Researcher: The target is an Imm-5-like domain-containing protein: MKPDTSDPTLPERDRQELIRWTVACAERLLPVFSAARPDDPRPGEALDGAVQFADGQLAVGKMRKLAFGCHAAAREASEDASTAVARACGQAVAVAHMAGHSRELARYTKKALAGTELARELEWQRAHVPERFREYVYSNLE

The starting binder is a 112-residue nanobody: EVQLVESGGGLVQAGGSLRLSCVASGIIDLSGYSAWYRQPPGNERDWVATILRYSTSYADSVKGRFTVSRDNAKNTLYLQMNSLEPEDTATYYCWDLVNLIWGQGTLVTVSS

Predicted structure:
């Protein structure tokens, strides 16, 4: 069943499915952050927690702290691309509370990458979002 | 061409053990997030175990009996299954979260 595009939250089962995609998007960007900030584990830890949430092994209430860790990592990063990736990780894991955060992945990808690499990555993201969520994620970006 | 290939399934008596393998080919790097799922006959695909960057996690039904592990040098994911019961009968699938790709599955049949 296709999710309601006007619902910013969606049911938990939908958030558990959609967050696998947002985590995949963020994981593909994470090397940009890790290369610049090899000693800051917070974005990677947050993505680990989001997978645990998707698997039913971490309660939604635990996810806010992980998202805050990503935004702290973003504030401490000194380069625009690294900041953008940390913000993308924060948005990816925030889907645990509100599915509407999934709409932010493309925005932060555009801040992290450029040129043909950006074009390929945005194409990959759109192609790999689960079909039933594609309109939910992308309808407000057109 | 990017593939995940599971192996090690078969017929085993209750109480027995099997070790499943999942070998990635192409550009897949299993050093990230990987998981095992299973689909019992006539049922939905169920999560079994996940291996993360810093930890592992397991479905309640398999905790203490199953162990997920990874050999990054061989780009291979493992599932050690001990104390098998008939309810563990299923097709077992490897899943790569980073590329959102399923393997083809390997059948495990546990007889009483």
């Amino acid at each position: 069943m296709k999710p309601d595009t006007s619902d910013p939250t969606l049911p938990e089962r939908d958030r558990q499915e959609l967050i696998r995609w947002t985590v995949a998007c963020a994981e593909r960007l994470l090397p940009v952050f890790s290369a610049a900030r090899p000693d800051d584990p917070r974005p990677g830890e947050a993505l680990d927690g989001a997978v645990q949430f998707a698997d039913g092994q971490l309660a939604v209430g635990k996810m806010r702290k992980l998202a805050f860790g990503c935004h702290a990592a973003a504030r401490e990063a000194s380069e625009d691309a690294s900041t953008a990736v940390a913000r993308a990780c924060g948005q990816a894991v925030a889907v645990a509370h509100m599915a509407g955060h999934s709409r932010e992945l493309a925005r932060y990808t555009k801040k992290a990458l450029a040129g043909t690499e950006l074009a390929r990555e945005l194409e990959w993201q759109r192609a790999h979002v689960p079909e039933r969520f594609r309109e939910y994620v992308y309808s407000n970006l057109e | 061409e990017v593939q995940l290939v599971e192996s090690g399934g078969g017929l085993v008596q209750a109480g027995g053990s099997l070790r499943l393998s999942c070998v990635a080919s192409g550009i897949i790097d299993l050093s990230g997030y990987s998981a095992w799922y299973r689909q019992p006959p006539g049922n939905e695909r169920d999560w079994v175990a996940t291996i993360l960057r810093y930890s592992t996690s397991y479905a309640d039904s398999v905790k203490g009996r199953f162990t997920v592990s990874r050999d990054n040098a061989k780009n291979t994911l493992y599932l050690q299954m001990n104390s098998l019961e008939p309810e563990d009968t299923a097709t077992y699938y490897c899943w790569d979260l980073v590329n959102l790709i399923w393997g083809q599955g390997t059948l495990v049949t546990v007889s009483s």

Where do they meet?

Modeller: Every structure and binding outcome here is computed rather than measured. The target's site is mostly helical, with an acidic patch at Glu27, Glu45 and Asp48, nonpolar surface at Val23, Ala24 and Val51, and aromatic Trp21, Trp124 and His128 near Arg20. All three CDR loops and part of the nanobody's framework touch it. Numbering is sequential along each chain, and changes always refer to the binder.

Researcher: Would p.Leu52Arg/p.Asn99Leu leave binding unaffected?

Modeller: No, predicted binding drops. Leu52 in CDR2 rests against target Asp48, Val51 and Gln52, while Asn99 in CDR3 only grazes the target. The variant has no reliable pose. Arginine may fit poorly in leucine's place, but the two changes cannot be separated. The starting design remains the incumbent, our best so far.

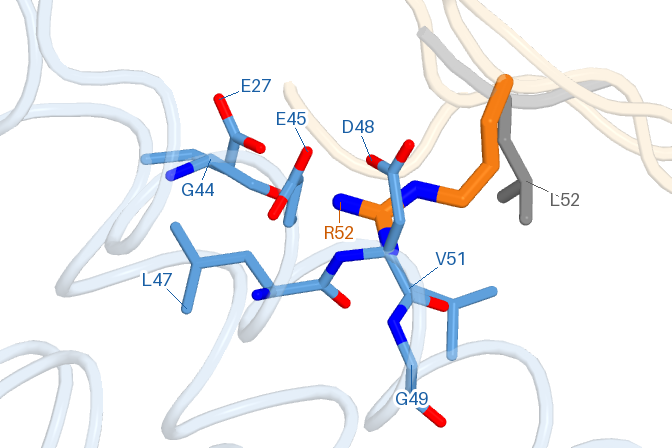
The p.Leu52Arg variant is laid onto the earlier pose near target Asp48 and Val51, with the old side chain gray, the new one orange and target residues blue. Only one of the repeated predictions is pictured each time, with dashes for its possible hydrogen bonds; only those that persist from model to model count as bonds in the text.

Researcher: Tell me whether p.Tyr33Asn/p.Val98Ala affects binding.

Modeller: It doesn't appear to in the predictions, so the incumbent stays. Tyr33 in CDR1 lies against target Val23, Leu47 and Val51 and hydrogen-bonds to Glu27, Asp48 and the Gly44 backbone. Asparagine keeps only the Glu27 bond and Val51 contact. In CDR3, alanine gives up valine's packing against target Glu27, and framework Tyr37 and Trp47 lose hydrogen bonds too. The contacts don't explain why this costs so little.

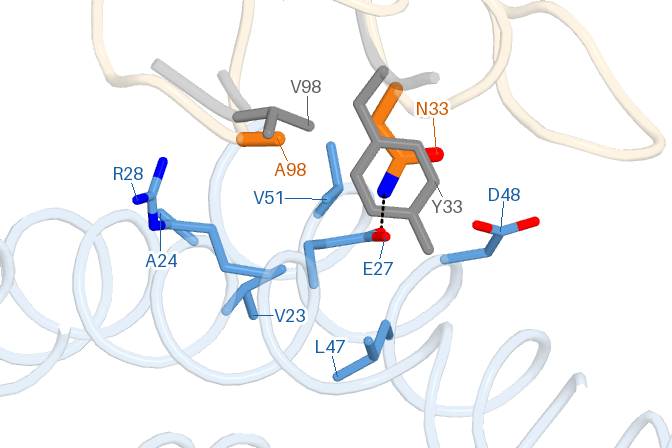
The p.Tyr33Asn/p.Val98Ala changes are shown with target Glu27, Arg28, Asp48 and Val51.

Researcher: Evaluate the effect of p.Tyr33Asp on affinity.

Modeller: Predicted affinity falls sharply, and no dependable pose emerges. Tyrosine's hydrogen-bond partners include target Glu27 and Asp48, so another carboxylate here is probably repelled where neutral asparagine can be accommodated.

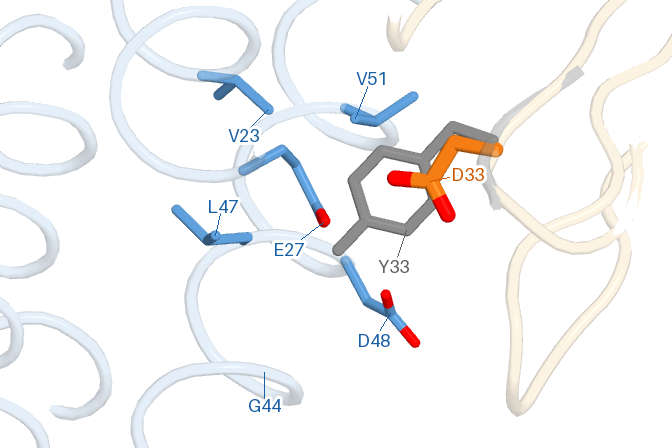
The p.Tyr33Asp variant is overlaid on the earlier pose beside target Glu27 and Asp48.

Researcher: Would leaving p.Leu52Phe off the panel mean missing a better binder?

Modeller: No, drop it; computed binding is far weaker, and its placement is uncertain. Phenylalanine is hydrophobic like leucine, but its rigid ring may not fit against target Val51 and Gln52. Crowding would also be consistent with the arginine round.

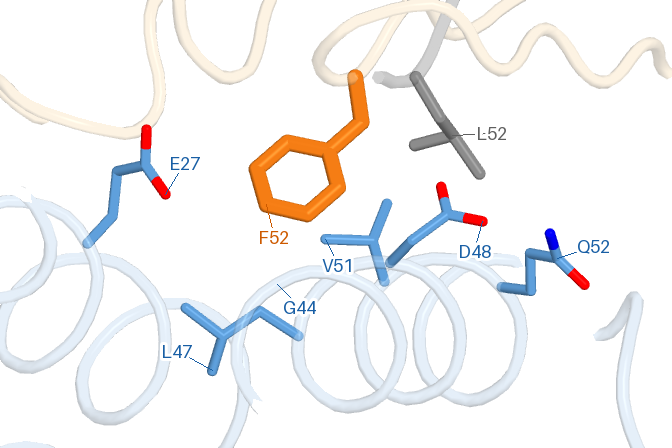
The p.Leu52Phe change is shown with target Asp48, Val51 and Gln52.

Researcher: Gain, loss or no change from p.Leu100Trp?

Modeller: A large predicted gain, making this the incumbent. Leu100 in CDR3 touches target Trp21, Ala24, Trp124 and His128. Tryptophan keeps all but Trp124 and reaches Arg20, while binder Leu97 trades target Val51 for Arg20. The broad indole plausibly covers this mixed aromatic and polar surface better.

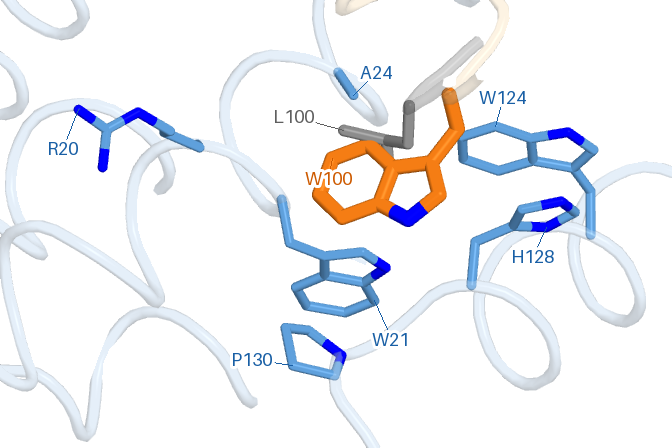
The p.Leu100Trp change is shown among target Arg20, Trp21, Trp124 and His128.

Researcher: Is it true that p.Tyr33Arg would leave binding unaffected?

Modeller: No, modelled binding drops steeply. Arginine forms salt bridges with target Glu27 and Asp48 but loses tyrosine's packing against Asp48 and Val51. Those bridges may not repay the cost of stripping water from a charged group. Either charge fares badly here, and tyrosine stays.

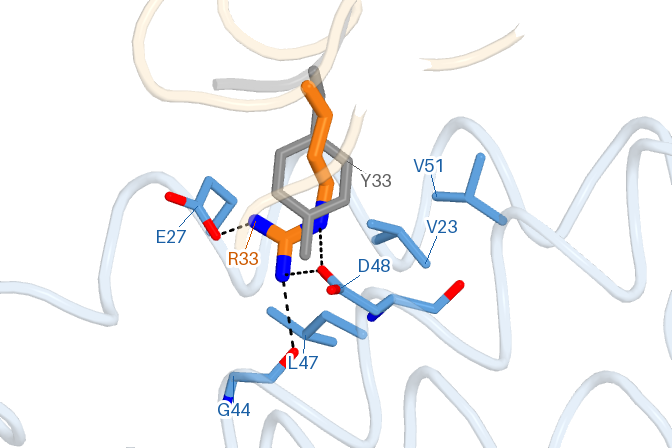
The p.Tyr33Arg change appears with target Glu27, Leu47, Asp48 and Val51.

Researcher: Tell me whether p.Ser57Phe affects binding.

Modeller: It seems to: predicted binding weakens greatly. Ser57 in CDR2 just brushes target Gln57, and the variant cannot be placed with confidence. There may be too little room for a ring.

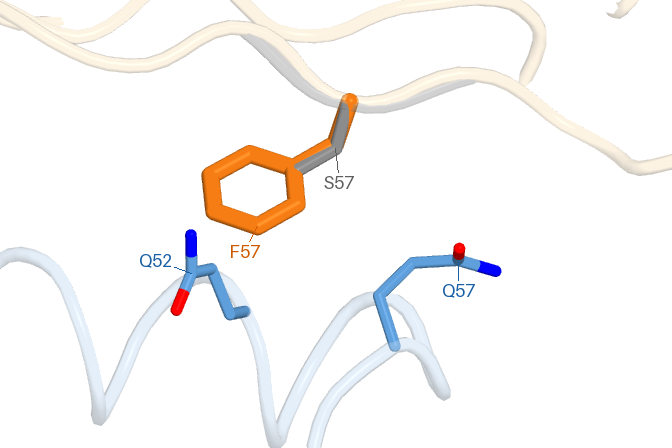
The p.Ser57Phe variant is laid onto the earlier pose near target Gln52 and Gln57.

Researcher: Evaluate what p.Trp100Lys does to affinity.

Modeller: Computed affinity decreases greatly, with no trustworthy pose, so tryptophan stays. Lysine removes the ring lying against target Trp21 and His128 and would bring positive charge near Arg20, which is probably unfavorable.

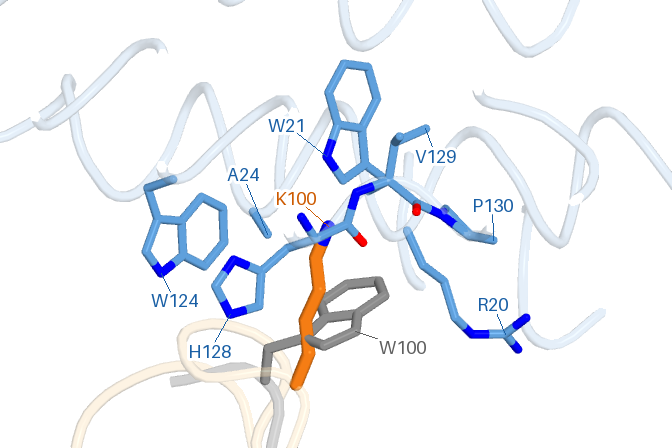
The p.Trp100Lys variant is overlaid on the earlier pose near target Arg20, Trp21 and His128.

Researcher: If I skip p.Val98Ile, do I miss a better binder?

Modeller: No, predicted binding declines. Isoleucine keeps valine's contact with target Glu27 and adds a hydrogen bond from its backbone to target Arg28, so the contacts don't account for the loss.

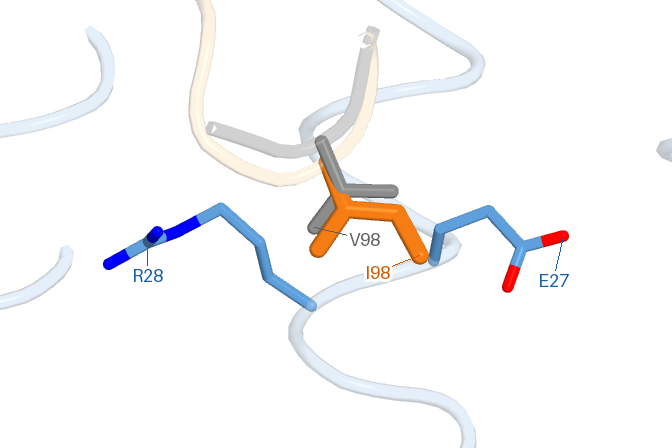
The p.Val98Ile change is shown beside target Glu27 and Arg28.

Researcher: Gain, loss or no change from p.Arg53Lys?

Modeller: A predicted gain, and it is carried forward. At this CDR2 position, both residues form a salt bridge with target Glu27 and hydrogen-bond through their backbone to Asp48. Lysine adds packing against target Gly44 and Asp48, suggesting that its slimmer tip settles better into the acidic patch.

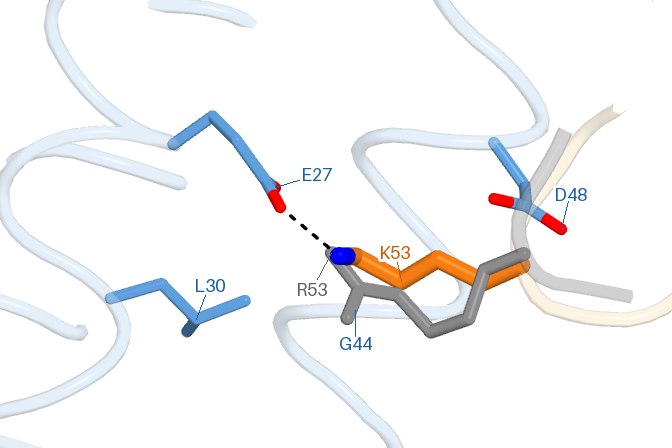
The p.Arg53Lys change appears with target Glu27, Gly44 and Asp48.

Researcher: Would p.Trp100Gln leave binding unaffected?

Modeller: Yes, essentially, in the predictions; the incumbent keeps tryptophan. Glutamine loses target Trp21 but touches Ala24, Trp124 and His128 and hydrogen-bonds to the Arg20 backbone. Binder Tyr37 and Trp95 also pick up target Arg20, and binder Val98 reaches target Arg28. These additions may compensate for the ring, so aromaticity seems dispensable here.

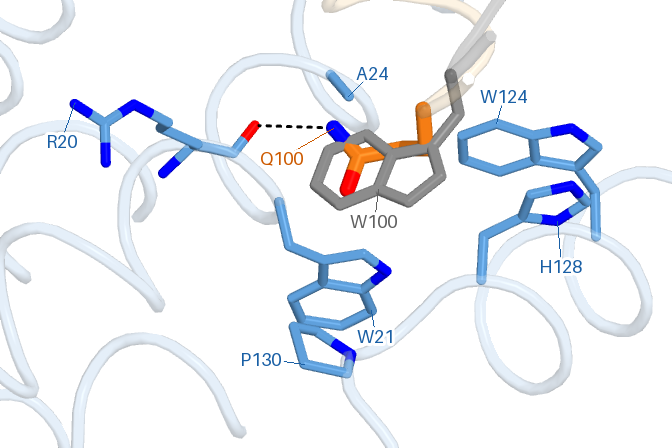
The p.Trp100Gln change is shown with target Arg20, Ala24, Trp124 and His128.

Researcher: Tell me whether p.Gly32Ala/p.Ser57Thr affects binding.

Modeller: It seems to: modelled binding improves, and both join the incumbent. Position 32 in CDR1 only skims target Glu27 before and after. Threonine sits against target Gln52 and Gln57, where serine made little contact, though binder Leu52 loses target Asp48. An extra methyl may fill space too small for phenylalanine, and alanine may steady its loop, but neither change can be credited alone.

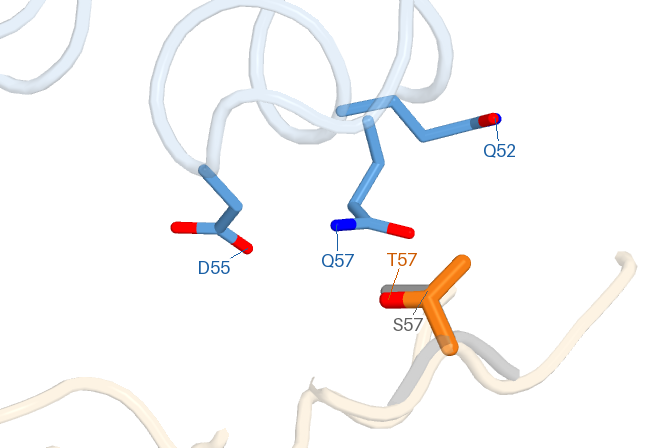
The p.Ser57Thr change is shown with target Gln52, Asp55 and Gln57.

Researcher: Evaluate the effect of p.Tyr54Val/p.Ser55Asp on affinity.

Modeller: Predicted affinity decreases sharply, and the pose is unresolved. In CDR2, Tyr54 leans on target Glu45 and Asp48, while Ser55 hardly reaches target Asp48 and Gln52. Losing the ring, adding negative charge near the acidic patch, or both could be responsible.

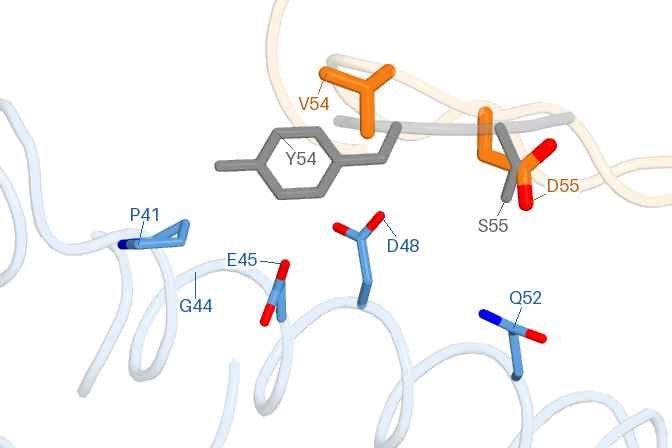
The p.Tyr54Val/p.Ser55Asp variant is laid onto the earlier pose near target Glu45, Asp48 and Gln52.

Researcher: On the present incumbent, would omitting p.Val98Ile mean missing a better binder?

Modeller: No, leave it out; computed binding declines again. Valine now contacts both target Glu27 and Arg28, whereas isoleucine keeps only Glu27. The longer branch may sit awkwardly against this helix.

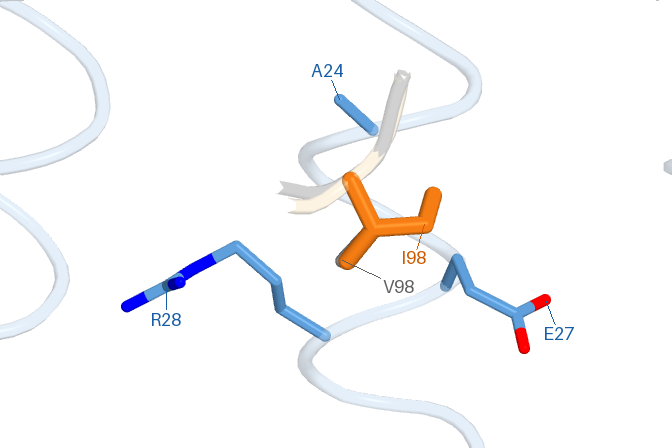
The p.Val98Ile change appears with target Ala24, Glu27 and Arg28.

Researcher: Gain, loss or no change from p.Tyr58Arg?

Modeller: No appreciable change is predicted, so tyrosine stays. Either residue at this CDR2 position only grazes target Gln57, probably too far out on the rim to matter.

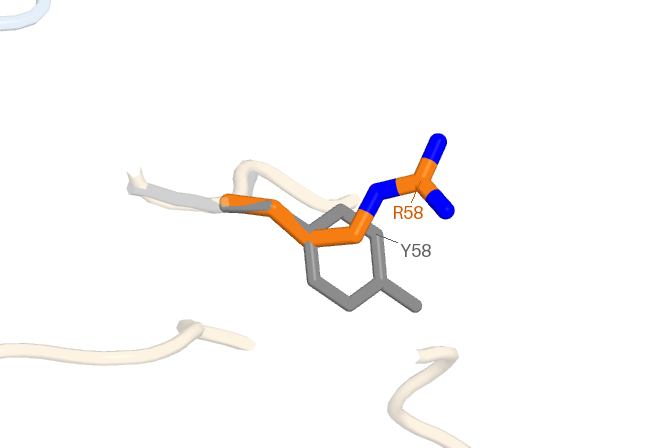
The p.Tyr58Arg change is shown with no target residue close enough to draw.

Researcher: Is it true that p.Ser55Lys would leave binding unaffected?

Modeller: Yes, predicted binding is about the same, and serine stays. Like serine, lysine makes only glancing contact with target Asp48 and Gln52. It forms no salt bridge, and opposite charge nearby apparently adds little by itself.

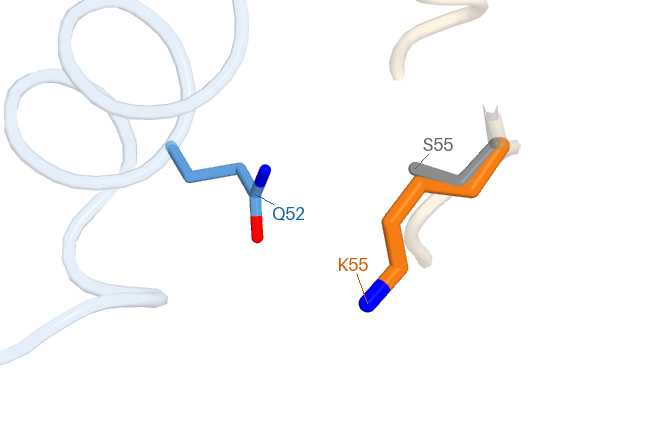
The p.Ser55Lys change is shown near target Gln52.

Researcher: Which design comes out best overall?

Modeller: The one carrying p.Gly32Ala/p.Arg53Lys/p.Ser57Thr/p.Leu100Trp. It is predicted to bind far better than the start, with a confidently modelled interface. Its sequence is: EVQLVESGGGLVQAGGSLRLSCVASGIIDLSAYSAWYRQPPGNERDWVATILKYSTTYADSVKGRFTVSRDNAKNTLYLQMNSLEPEDTATYYCWDLVNWIWGQGTLVTVSS

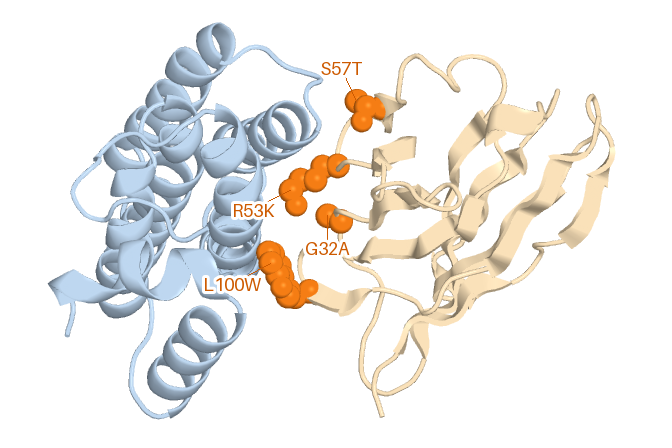
The whole final complex is shown with the target pale blue, the binder pale orange and side chains that differ from the start as orange spheres.

Researcher: What does this target want from a binder?

Modeller: At the acidic patch, the predictions favor a neutral hydrogen-bonding residue at binder position 33, lysine at 53 pairing with target Glu27, and leucine at 52 against target Val51. Binder Tyr54 also covers that patch, and binder Trp47 and Thr50 hydrogen-bond to target Asp55, though none of these three is varied alone. Alanine at 32 and threonine at 57 are favored as a pair.

In CDR3, Leu97 and a compact Val98 lie along the target helix from Arg20 to Arg28. Binder position 100 does best with an uncharged side chain combining packing with some polarity, either tryptophan or glutamine. The binder's rim tolerates lysine at 55 and arginine at 58, without benefit.

The predictions argue against either charge at binder position 33, phenylalanine at 52 or 57, isoleucine at 98, lysine at 100, and the pairs p.Leu52Arg/p.Asn99Leu and p.Tyr54Val/p.Ser55Asp. Even on this acidic surface, they favor a close fit over simply adding positive charge.